A nanobody against a DUF732 protein

The target is a DUF732 domain-containing protein from Nocardiaceae, possibly just one domain of it: MTTVPPPAPLPPAPPAAGGIDSRSPDRIVADSGERGQRYLAALRVAGIPPTGMDAAEVLYAQGTCEALARGDARSSVLAEFDSVGTAYAQFLPMPADRIAEIYVSTAERTYC

Our starting nanobody, numbered sequentially along the chain as the target is: QVQLVESGGGLVQPGGSLRLSCAASGFTSYGFTIAWFRQAPGKEREGVSWLRILTGRTTYVDSVKDRFTISRHNANNTVYLQMNMLKPEDTAIYYCAAGNQMFPRRGPEEYDYWGQGTQVTVSS

This is the structural model for those sequences.
């Protein structure tokens, strides 16, 4: 039985600037700090179950906030979640577009 | 560190098929996009296809839609571009590229890592 990562306070996740993110999943979650934890918790409240993919979900939030900040249309950001939404809709009682909306709106409220 | 190596180019007749490979190494997370670009003689480098590694989403430029398929093989961390119904207009050097943004825009300026390129020639 392992402890819940990450217990220690770490600096906020550095912005993805000019390079490929090579951090481990645990480092990605740790770097997201309090806003990452709030985002993950808010996803669960909205009906997205924990699947062991916390690092991926934090990266979803990071990507959403970056795209919105540079002025991408919200509809374009929602479309980035088409595949995720379709996959989750196979075993959650909600449609794919609702799942995409949960990811984007939760990031807007908690991470951006 | 991060390396991208293309292979699979060659000479093919119109209507034929080729499969390009992009062997990617040096990545330790899921937060990137792999893309294929091409550059024909005398033309600017143009995007062809994009794969979001984390979400699995694929997109294509209109001129190759329904003829080209981008895919990934997780076991060997290789991204493929299957090119069917090839036309002389597809003749170009094809490049594999990667960037660390989760949802980069389509332009080549969004990508920091590039392979050496592989020549595709479609000629009778």
């Amino acid at each position: 039985m392992t402890t819940v990562p990450p217990p220690a306070p770490l600096p906020p996740a550095p912005p993805a600037a000019g390079g490929i993110d090579s951090r481990s999943p645990d480092r990605i979650v740790a770097d997201s700090g309090e806003r990452g934890q709030r985002y993950l918790a808010a996803l669960r409240v909205a009906g997205i179950p924990p699947t062991g993919m916390d690092a991926a979900e934090v990266l979803y939030a990071q990507g959403t906030c970056e795209a919105l900040a540079r002025g991408d249309a919200r509809s374009s950001v929602l479309a980035e979640f088409d595949s995720v939404g379709t996959a989750y809709a196979q075993f959650l009682p909600m449609p794919a577009d609702r799942i995409a909306e949960i990811y984007v709106s939760t990031a807007e409220r908690t991470y951006c | 560190q991060v390396q991208l190596v293309e292979s699979g180019g060659g000479l093919v007749q119109p209507g034929g098929s080729l499969r390009l490979s992009c062997a990617a190494s040096g990545f330790t997370s899921y937060g990137f996009t792999i893309a294929w670009f091409r550059q024909a003689p005398g033309k600017e480098r143009e995007g062809v296809s994009w794969l979001r590694i984390l979400t699995g989403r694929t997109t294509y430029v209109d001129s190759v839609k329904d003829r080209f398929t981008i895919s990934r093989h997780n076991a060997n961390n290789t991204v493929y571009l299957q090119m069917n119904m090839l036309k002389p207009e597809d003749t170009a050097i094809y490049y594999c590229a990667a960037g660390n943004q989760m949802f980069p825009r389509r332009g080549p300026e969004e990508y920091d890592y590039w392979g050496q390129g592989t020549q595709v020639t479609v000629s009778s």

The structures and binding effects we discuss are all inferred by computation rather than observed.

We begin with Phe27Gln/Gly99Leu, in the binder's CDR1 and CDR3 loops, where neither original residue holds a steady contact. The variant is predicted to bind the target worse. Gln27 only grazes target Ile20, Leu99 finds no partner, and the nanobody shifts, taking its Met102 off target Leu59. Leucine may crowd a place suited to glycine, but we cannot separate the two substitutions. The starting design remains the parent, our best so far.

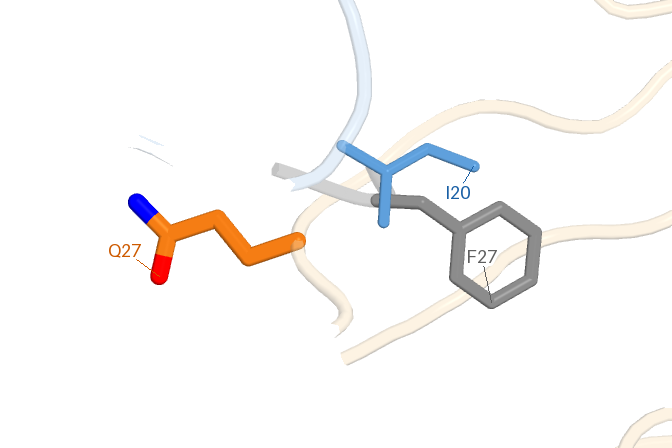
Phe27Gln near target Ile20, with the old binder laid onto the new pose; close-ups show old side chains gray, new ones orange and target residues blue. Only one of the repeated predictions is pictured each time, with dashes for its possible hydrogen bonds; the text follows the consensus of the predictions, so the two can differ.

Next is Phe27Leu/Phe32Tyr, both in CDR1, where Phe32 rests against target Ile20. The predicted grip is tighter than before. Leu27 now meets Ile20 too, while Tyr32 keeps that contact and hydrogen-bonds to target Asp21. Binder Thr28 also gains a backbone hydrogen bond with Asp21. Nonpolar carbon beside an isoleucine and a hydroxyl beside an aspartate plausibly suit this target loop. This pair becomes the parent.

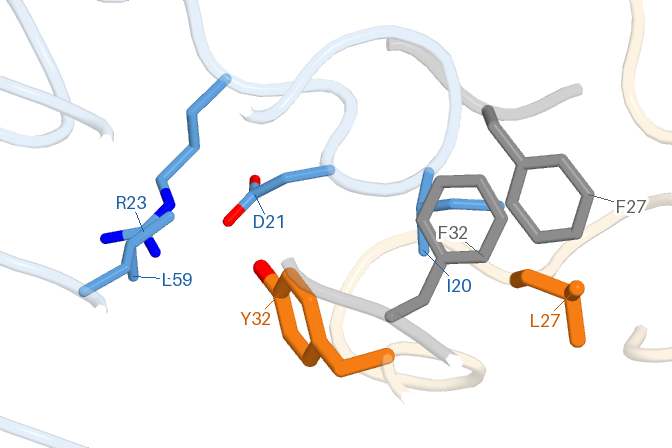
Phe27Leu/Phe32Tyr with target Ile20, Asp21, Arg23 and Leu59.

Now take Arg52Glu/Phe103Arg. In CDR2, Arg52 forms a salt bridge with target Glu80. In CDR3, Phe103 lies against target Gly63, Glu80 and Phe81, with its backbone hydrogen-bonded to target Arg70. The computed verdict is greatly reduced binding, with no reliable placement of the nanobody. Either substitution could be responsible: one puts an acid opposite Glu80, and the other replaces a well-seated ring with a positive charge near Arg70.

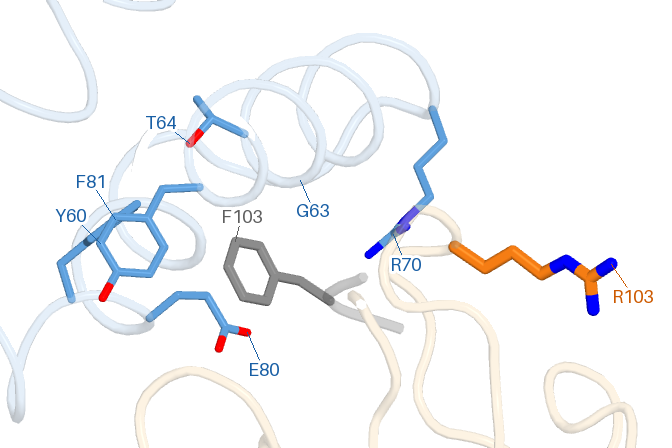
Phe103Arg, laid onto the parent's pose, with target Gly63, Arg70, Glu80 and Phe81.

Tyr32Phe/Arg105Ser removes the hydroxyl that reaches target Asp21, along with a CDR3 arginine that bridges to target Asp72 and hydrogen-bonds to the backbone of target Arg70. For binding, the pair is predicted to be detrimental. Phe32 retains only target Ile20, and Ser105 scarcely reaches Arg70. Lost polar contacts are the likely cost, which suggests Arg105 is useful despite the like charge on Arg70.

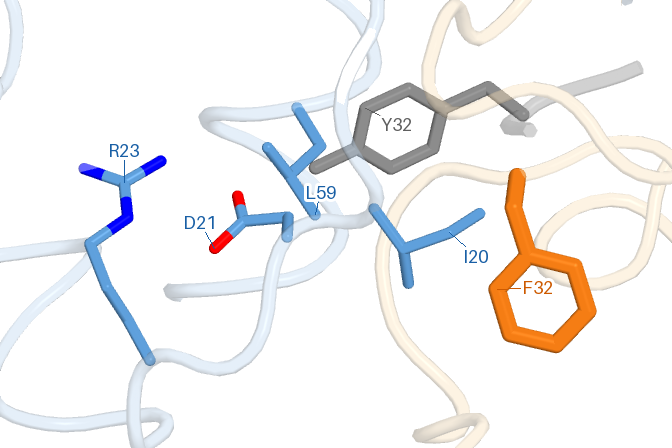
Tyr32Phe with target Ile20, Asp21, Arg23 and Leu59.

We move to CDR2 for Ile53Leu/Thr58Ile. Ile53 touches target Ile20, while Thr58 has no regular partner. So here's the deal: the variant is expected to bind about the same. Neither new residue holds a contact, and binder Tyr32 lets go of target Asp21. Gains elsewhere, including binder Val2 against Ile20 and Tyr30 against target Leu59, may compensate. We keep the parent.

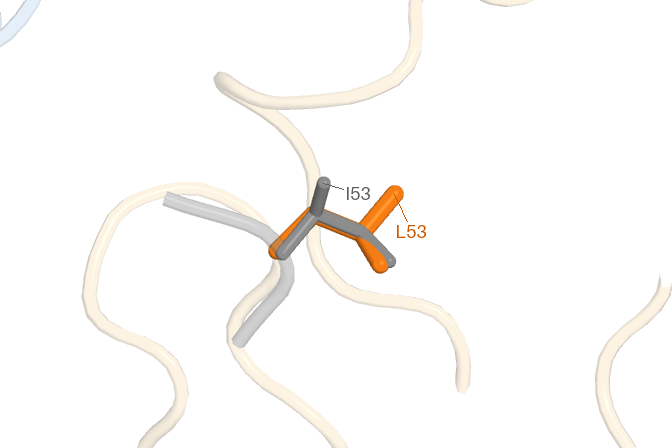
Ile53Leu, with the old binder laid onto the new pose and no target residue close enough to draw.

In Leu54Ile/Gly99Ser, the CDR2 leucine leans on target Leu59, and the glycine has no lasting contact. The modelled grip is no tighter or looser than before. Ile54 reaches target Tyr60 as well as Leu59, and Ser99 stays unengaged. Binder Thr28 loses its backbone bond with target Asp21, perhaps offsetting the added packing. The parent stays.

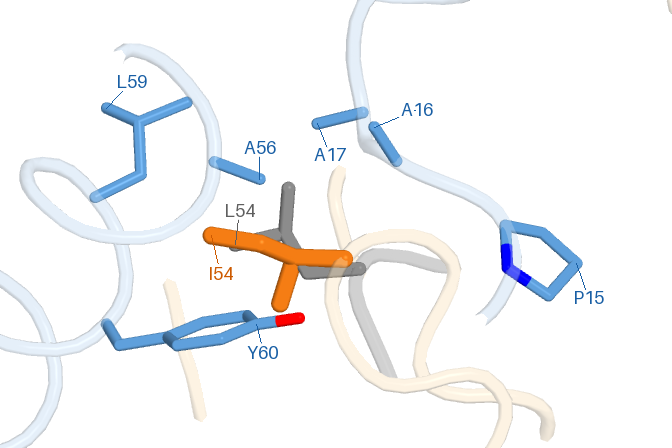
Leu54Ile with target Ala56, Leu59 and Tyr60.

Consider Tyr32Glu/Arg57Thr. Tyr32 contacts target Ile20 and Asp21, while Arg57 in CDR2 forms a salt bridge with target Glu80 and a hydrogen bond to the backbone of target Ala79. The predicted verdict is sharply reduced binding, and no trustworthy complex emerges. Glutamate would probably repel Asp21, and threonine has neither arginine's charge nor its reach, so both are suspects.

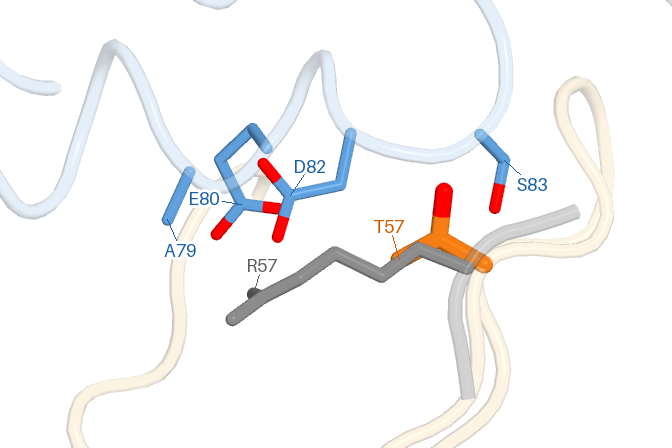
Arg57Thr, laid onto the parent's pose, with target Ala79, Glu80, Asp82 and Ser83.

Tyr32Lys/Leu54Ile places a positive charge where the tyrosine meets target Ile20 and Asp21, and again changes the leucine on target Leu59. The computed effect on binding is neutral. Lys32 merely brushes target Asp21 and Gln62, forming no salt bridge. Ile54 sits against target Tyr60 and hydrogen-bonds to it through its backbone. The tyrosine seems replaceable, at least in this company, but the parent is unchanged.

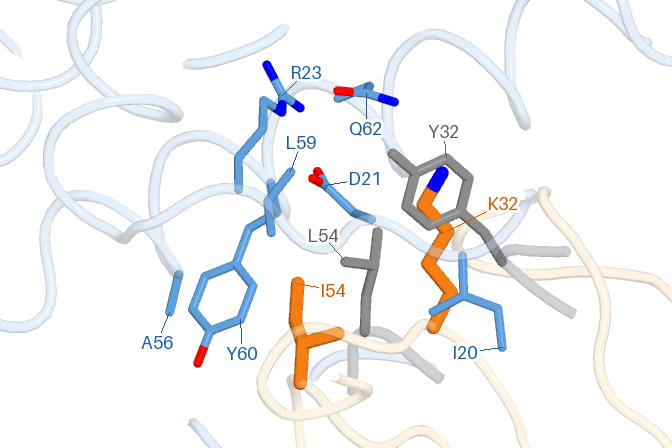
Tyr32Lys/Leu54Ile with target Ile20, Asp21, Leu59, Tyr60 and Gln62.

Then comes Thr33Ser/Leu54Ile, pairing a CDR1 threonine that has no steady contact with that same leucine on target Leu59. This variant is predicted to bind better. Ile54 spreads across target Ala56, Leu59 and Tyr60, and binder Tyr30 settles against target Ala55 and Leu59. Binder Val2 joins target Ile20, although Tyr32 loses target Asp21. Broader hydrophobic packing may explain the gain. But Ile54 brought no improvement in its earlier pairings and Ser33 makes no contact, so we credit the combination. It becomes the parent.

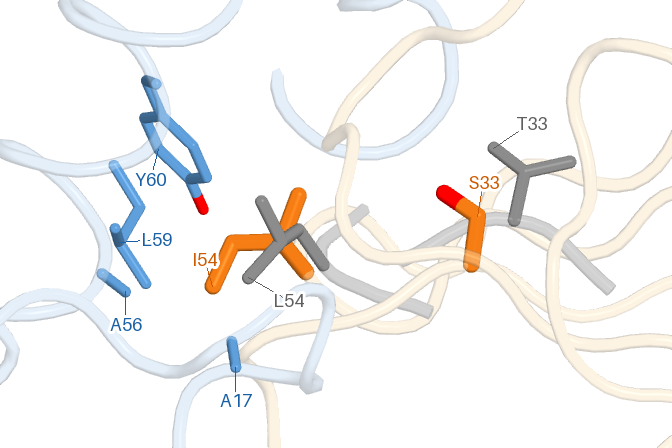
Thr33Ser/Leu54Ile with target Ala17, Ala56, Leu59 and Tyr60.

On this parent we try Gly31Ile/Tyr32Lys in CDR1. Gly31 skims target Ile20, Asp21 and Leu59, and Tyr32 rests on Ile20. The predicted grip is far looser, with no dependable binding arrangement. Since Lys32 was tolerated on the previous parent, suspicion falls on Ile31. A branched side chain may not fit so close to the target, or the loop may need glycine's flexibility.

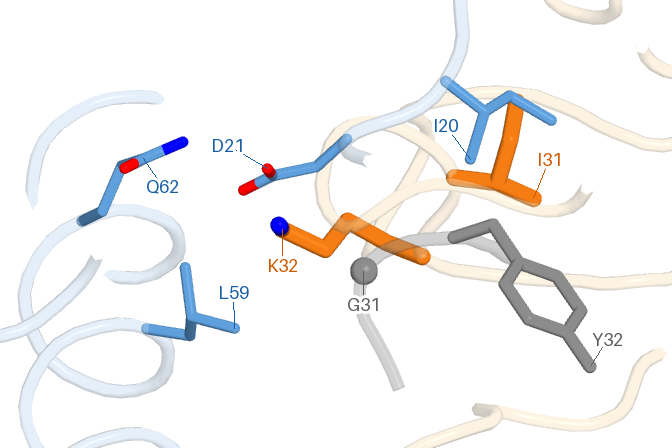
Gly31Ile/Tyr32Lys, laid onto the parent's pose, with target Ile20, Asp21, Leu59 and Gln62.

Next we have Thr28Val/Gly99Ser. Thr28 in CDR1 touches target Asp21 and Ser22 and hydrogen-bonds to the Asp21 backbone, while Gly99 grazes target Ile20. The modelled verdict is essentially unchanged binding. Valine, similar in shape but lacking the hydroxyl, only brushes Asp21, and Ser99 has no steady partner. That hydrogen bond appears dispensable. We keep the parent.

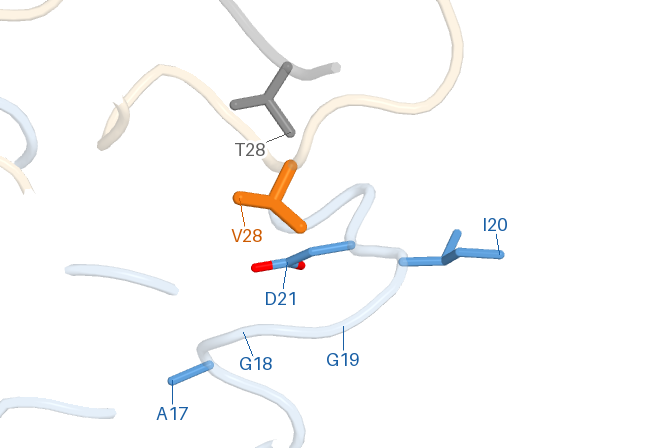
Thr28Val, with the old binder laid onto the new pose, beside target Gly19, Ile20 and Asp21.

Tyr30Ile/Ile54Gln changes two residues flanking target Leu59. Tyr30 also covers target Ala55, and Ile54 covers target Ala56 and Tyr60. The pair is predicted to be detrimental to binding. Both new residues keep Leu59, and Gln54 contacts Tyr60 with an added backbone hydrogen bond, but both alanine contacts disappear. This nonpolar patch probably prefers fuller hydrophobic coverage.

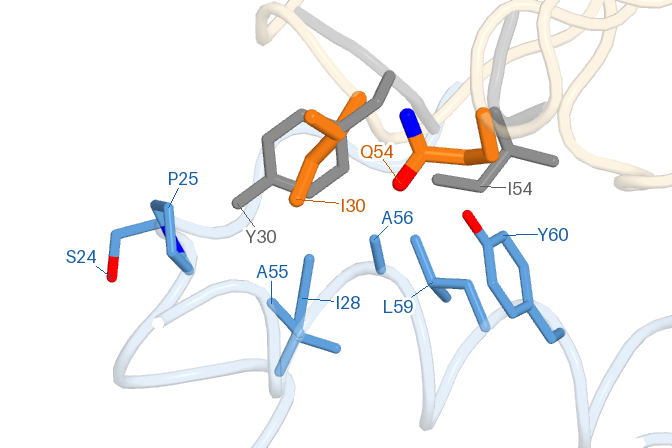
Tyr30Ile/Ile54Gln with target Ala55, Ala56, Leu59 and Tyr60.

Now Arg57Lys/Phe103Tyr, which preserves a charge and a ring. Arg57 engages target Ala79 and Glu80, and Phe103 sits among target Gly63, Thr64, Glu80 and Phe81. The variant is expected to bind far worse. Lys57 keeps the bond to Ala79, but its salt bridge moves from Glu80 to target Asp82. Tyr103 loses Thr64 and Phe81, perhaps because there is no room for its hydroxyl. Whichever matters more, chemical resemblance does not seem enough here.

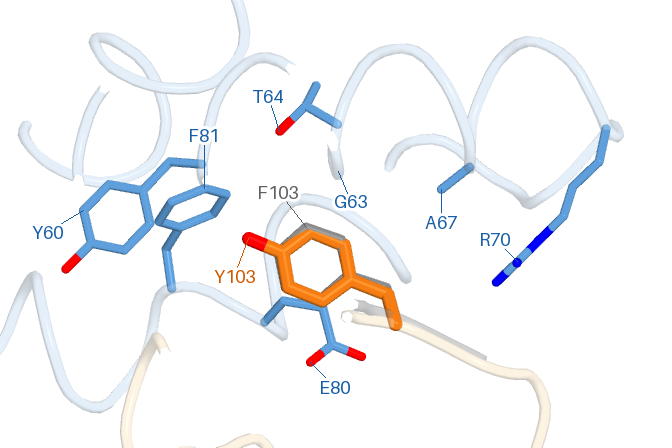
Phe103Tyr, with the old binder laid onto the new pose, among target Gly63, Thr64, Glu80 and Phe81.

With Arg52Asn/Thr55Ile we alter the arginine that bridges to target Glu80 and a CDR2 threonine lying against target Tyr60 and Val84. The computed grip is looser than before. Ile55 extends its contacts to Glu80 and target Phe81, but Asn52 holds nothing, and several binder contacts elsewhere lapse. The extra packing apparently cannot pay for the lost salt bridge, though we never see Ile55 alone.

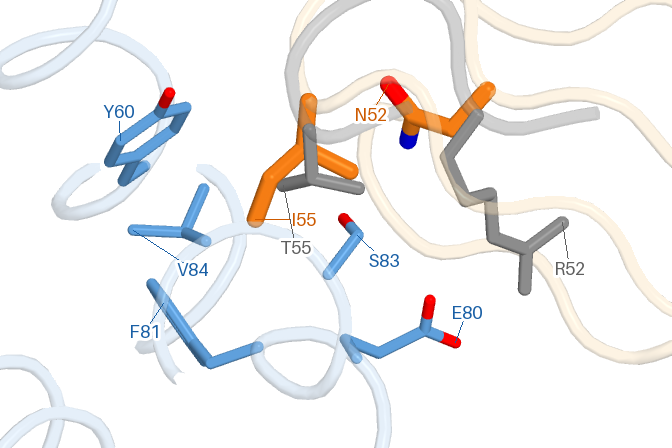
Arg52Asn/Thr55Ile with target Tyr60, Glu80, Phe81 and Val84.

Tyr30Phe/Tyr113Phe removes two hydroxyls. Tyr30 lies on target Ala55 and Leu59, while Tyr113 in CDR3 touches target Gly19 and Ile20 and hydrogen-bonds to the backbone at Gly18 and Gly19. The predicted verdict is unchanged binding. Phe30 adds target Pro25 and Ile28, and Phe113 keeps its packing without the hydrogen bonds. The rings may matter more than the hydroxyls, or gain and loss may cancel. The parent stays.

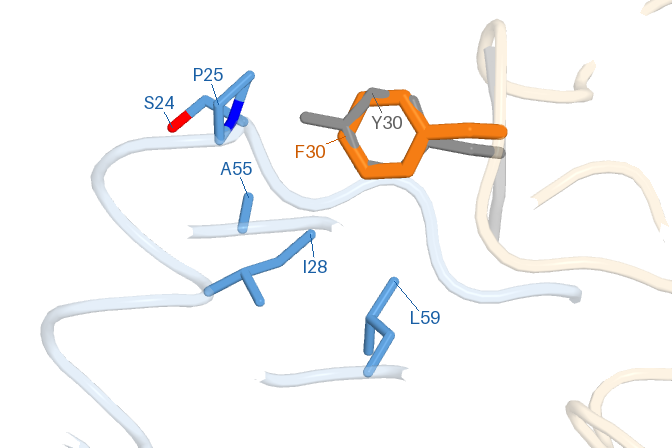
Tyr30Phe with target Pro25, Ile28, Ala55 and Leu59.

In Leu27Phe/Met102Tyr, the leucine contacts target Ile20, and the CDR3 methionine lies along target Leu59 and Gly63. The modelled effect on binding is neutral. Phe27 still meets Ile20. Tyr102 keeps the methionine's partners, adds target Gln62 and hydrogen-bonds to target Asp21. Why these additions bring no gain is unclear from the contacts, and we retain the parent.

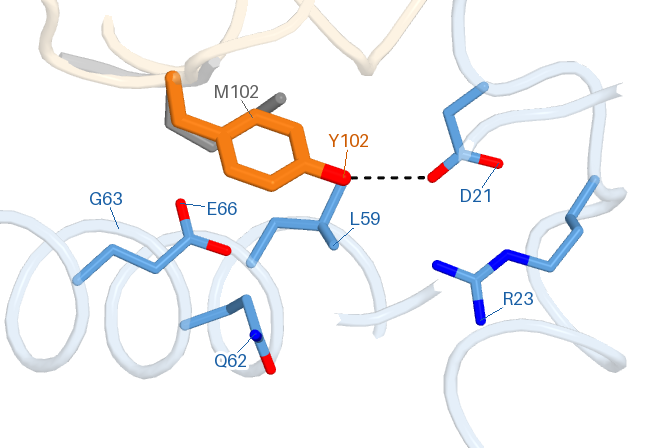
Met102Tyr with target Asp21, Leu59, Gln62 and Gly63.

Leu27Trp/Gly99Ala enlarges two residues near target Ile20, which the leucine presses against and the glycine just reaches. The variant is predicted to bind about the same. Trp27 and Ala99 play much the same roles, while binder Asn100 loses its packing against Ile20 and Phe103 loses target Thr64. Position 27 seems to accept hydrophobic side chains of quite different sizes. The parent stands.

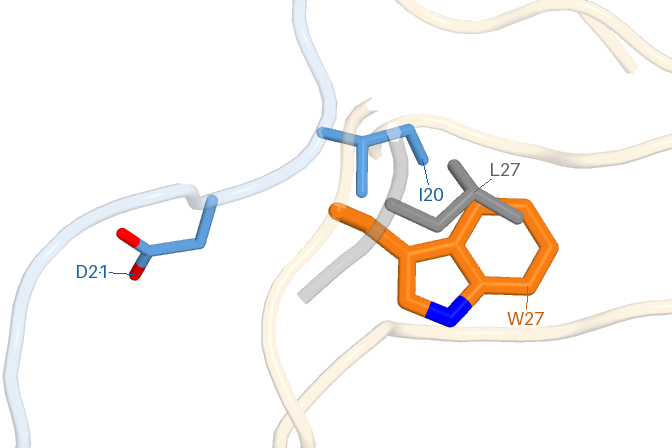
Leu27Trp with target Ile20 and Asp21.

Now take Gly56Asn/Tyr113Phe. Gly56 in CDR2 brushes target Ser83, and Tyr113 hydrogen-bonds to the target backbone at Gly18 and Gly19. The expected grip is neither tighter nor looser. Asn56 remains marginal, while Phe113 lies along target Gly18, Gly19 and Ile20. Once again the hydroxyl looks optional, perhaps because water can satisfy that backbone equally well. We keep the parent.

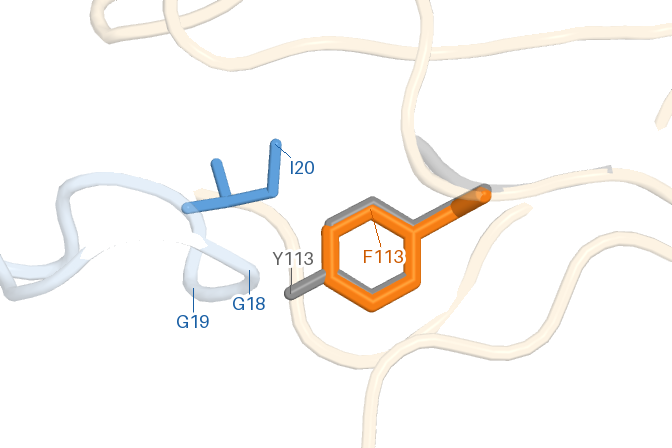
Tyr113Phe with target Gly18, Gly19 and Ile20.

Gly99Met/Phe103Gln changes the glycine skimming target Ile20 and the ring seated among target Gly63, Thr64, Glu80 and Phe81. The computed verdict is severely reduced binding, without a credible docked structure. Glutamine probably cannot replace the ring's broad nonpolar face. Methionine may also crowd position 99, where serine and alanine were tolerated but leucine appeared in a variant predicted to be weaker.

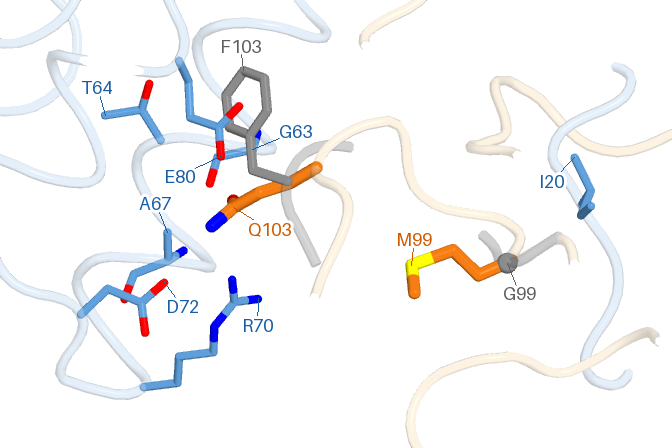
Gly99Met/Phe103Gln, laid onto the parent's pose, with target Ile20, Gly63, Thr64, Arg70 and Glu80.

Our best design overall is therefore Phe27Leu/Phe32Tyr/Thr33Ser/Leu54Ile, which has a confidently modelled interface and is predicted to bind better than the start. Its sequence is: QVQLVESGGGLVQPGGSLRLSCAASGLTSYGYSIAWFRQAPGKEREGVSWLRIITGRTTYVDSVKDRFTISRHNANNTVYLQMNMLKPEDTAIYYCAAGNQMFPRRGPEEYDYWGQGTQVTVSS

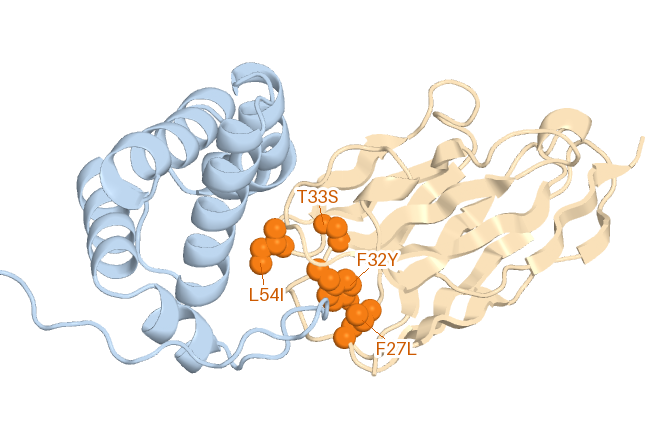
The whole final complex, with the target pale blue, the binder pale orange and side chains that differ from the start as orange spheres.

So what does this target want? The predictions favor binder Phe103 against target Gly63, Thr64, Glu80 and Phe81, with Arg52 and Arg57 both bridging to target Glu80. Every variant that changed one of these fared worse, though always alongside a second substitution. They also favor keeping Arg105 opposite target Asp72, next to the hydrogen bond between binder Gln101 and target Arg70.

Over target Ala55, Ala56, Leu59 and Tyr60, the predictions favor hydrophobic coverage: an aromatic ring at binder position 30 and Ile54 accompanied by Ser33, with methionine or tyrosine nearby at 102. Around target Ile20 they allow more freedom, accepting leucine, phenylalanine or tryptophan at 27 and tyrosine or phenylalanine at 113, with Tyr32 retained. Extra hydrogen bonds to that loop do not reliably help.

The predictions argue against bulk at binder positions 31 and 99, acids facing target Asp21 or Glu80, polar replacements in the hydrophobic patch, and even conservative substitutions at Arg57 and Phe103 made together.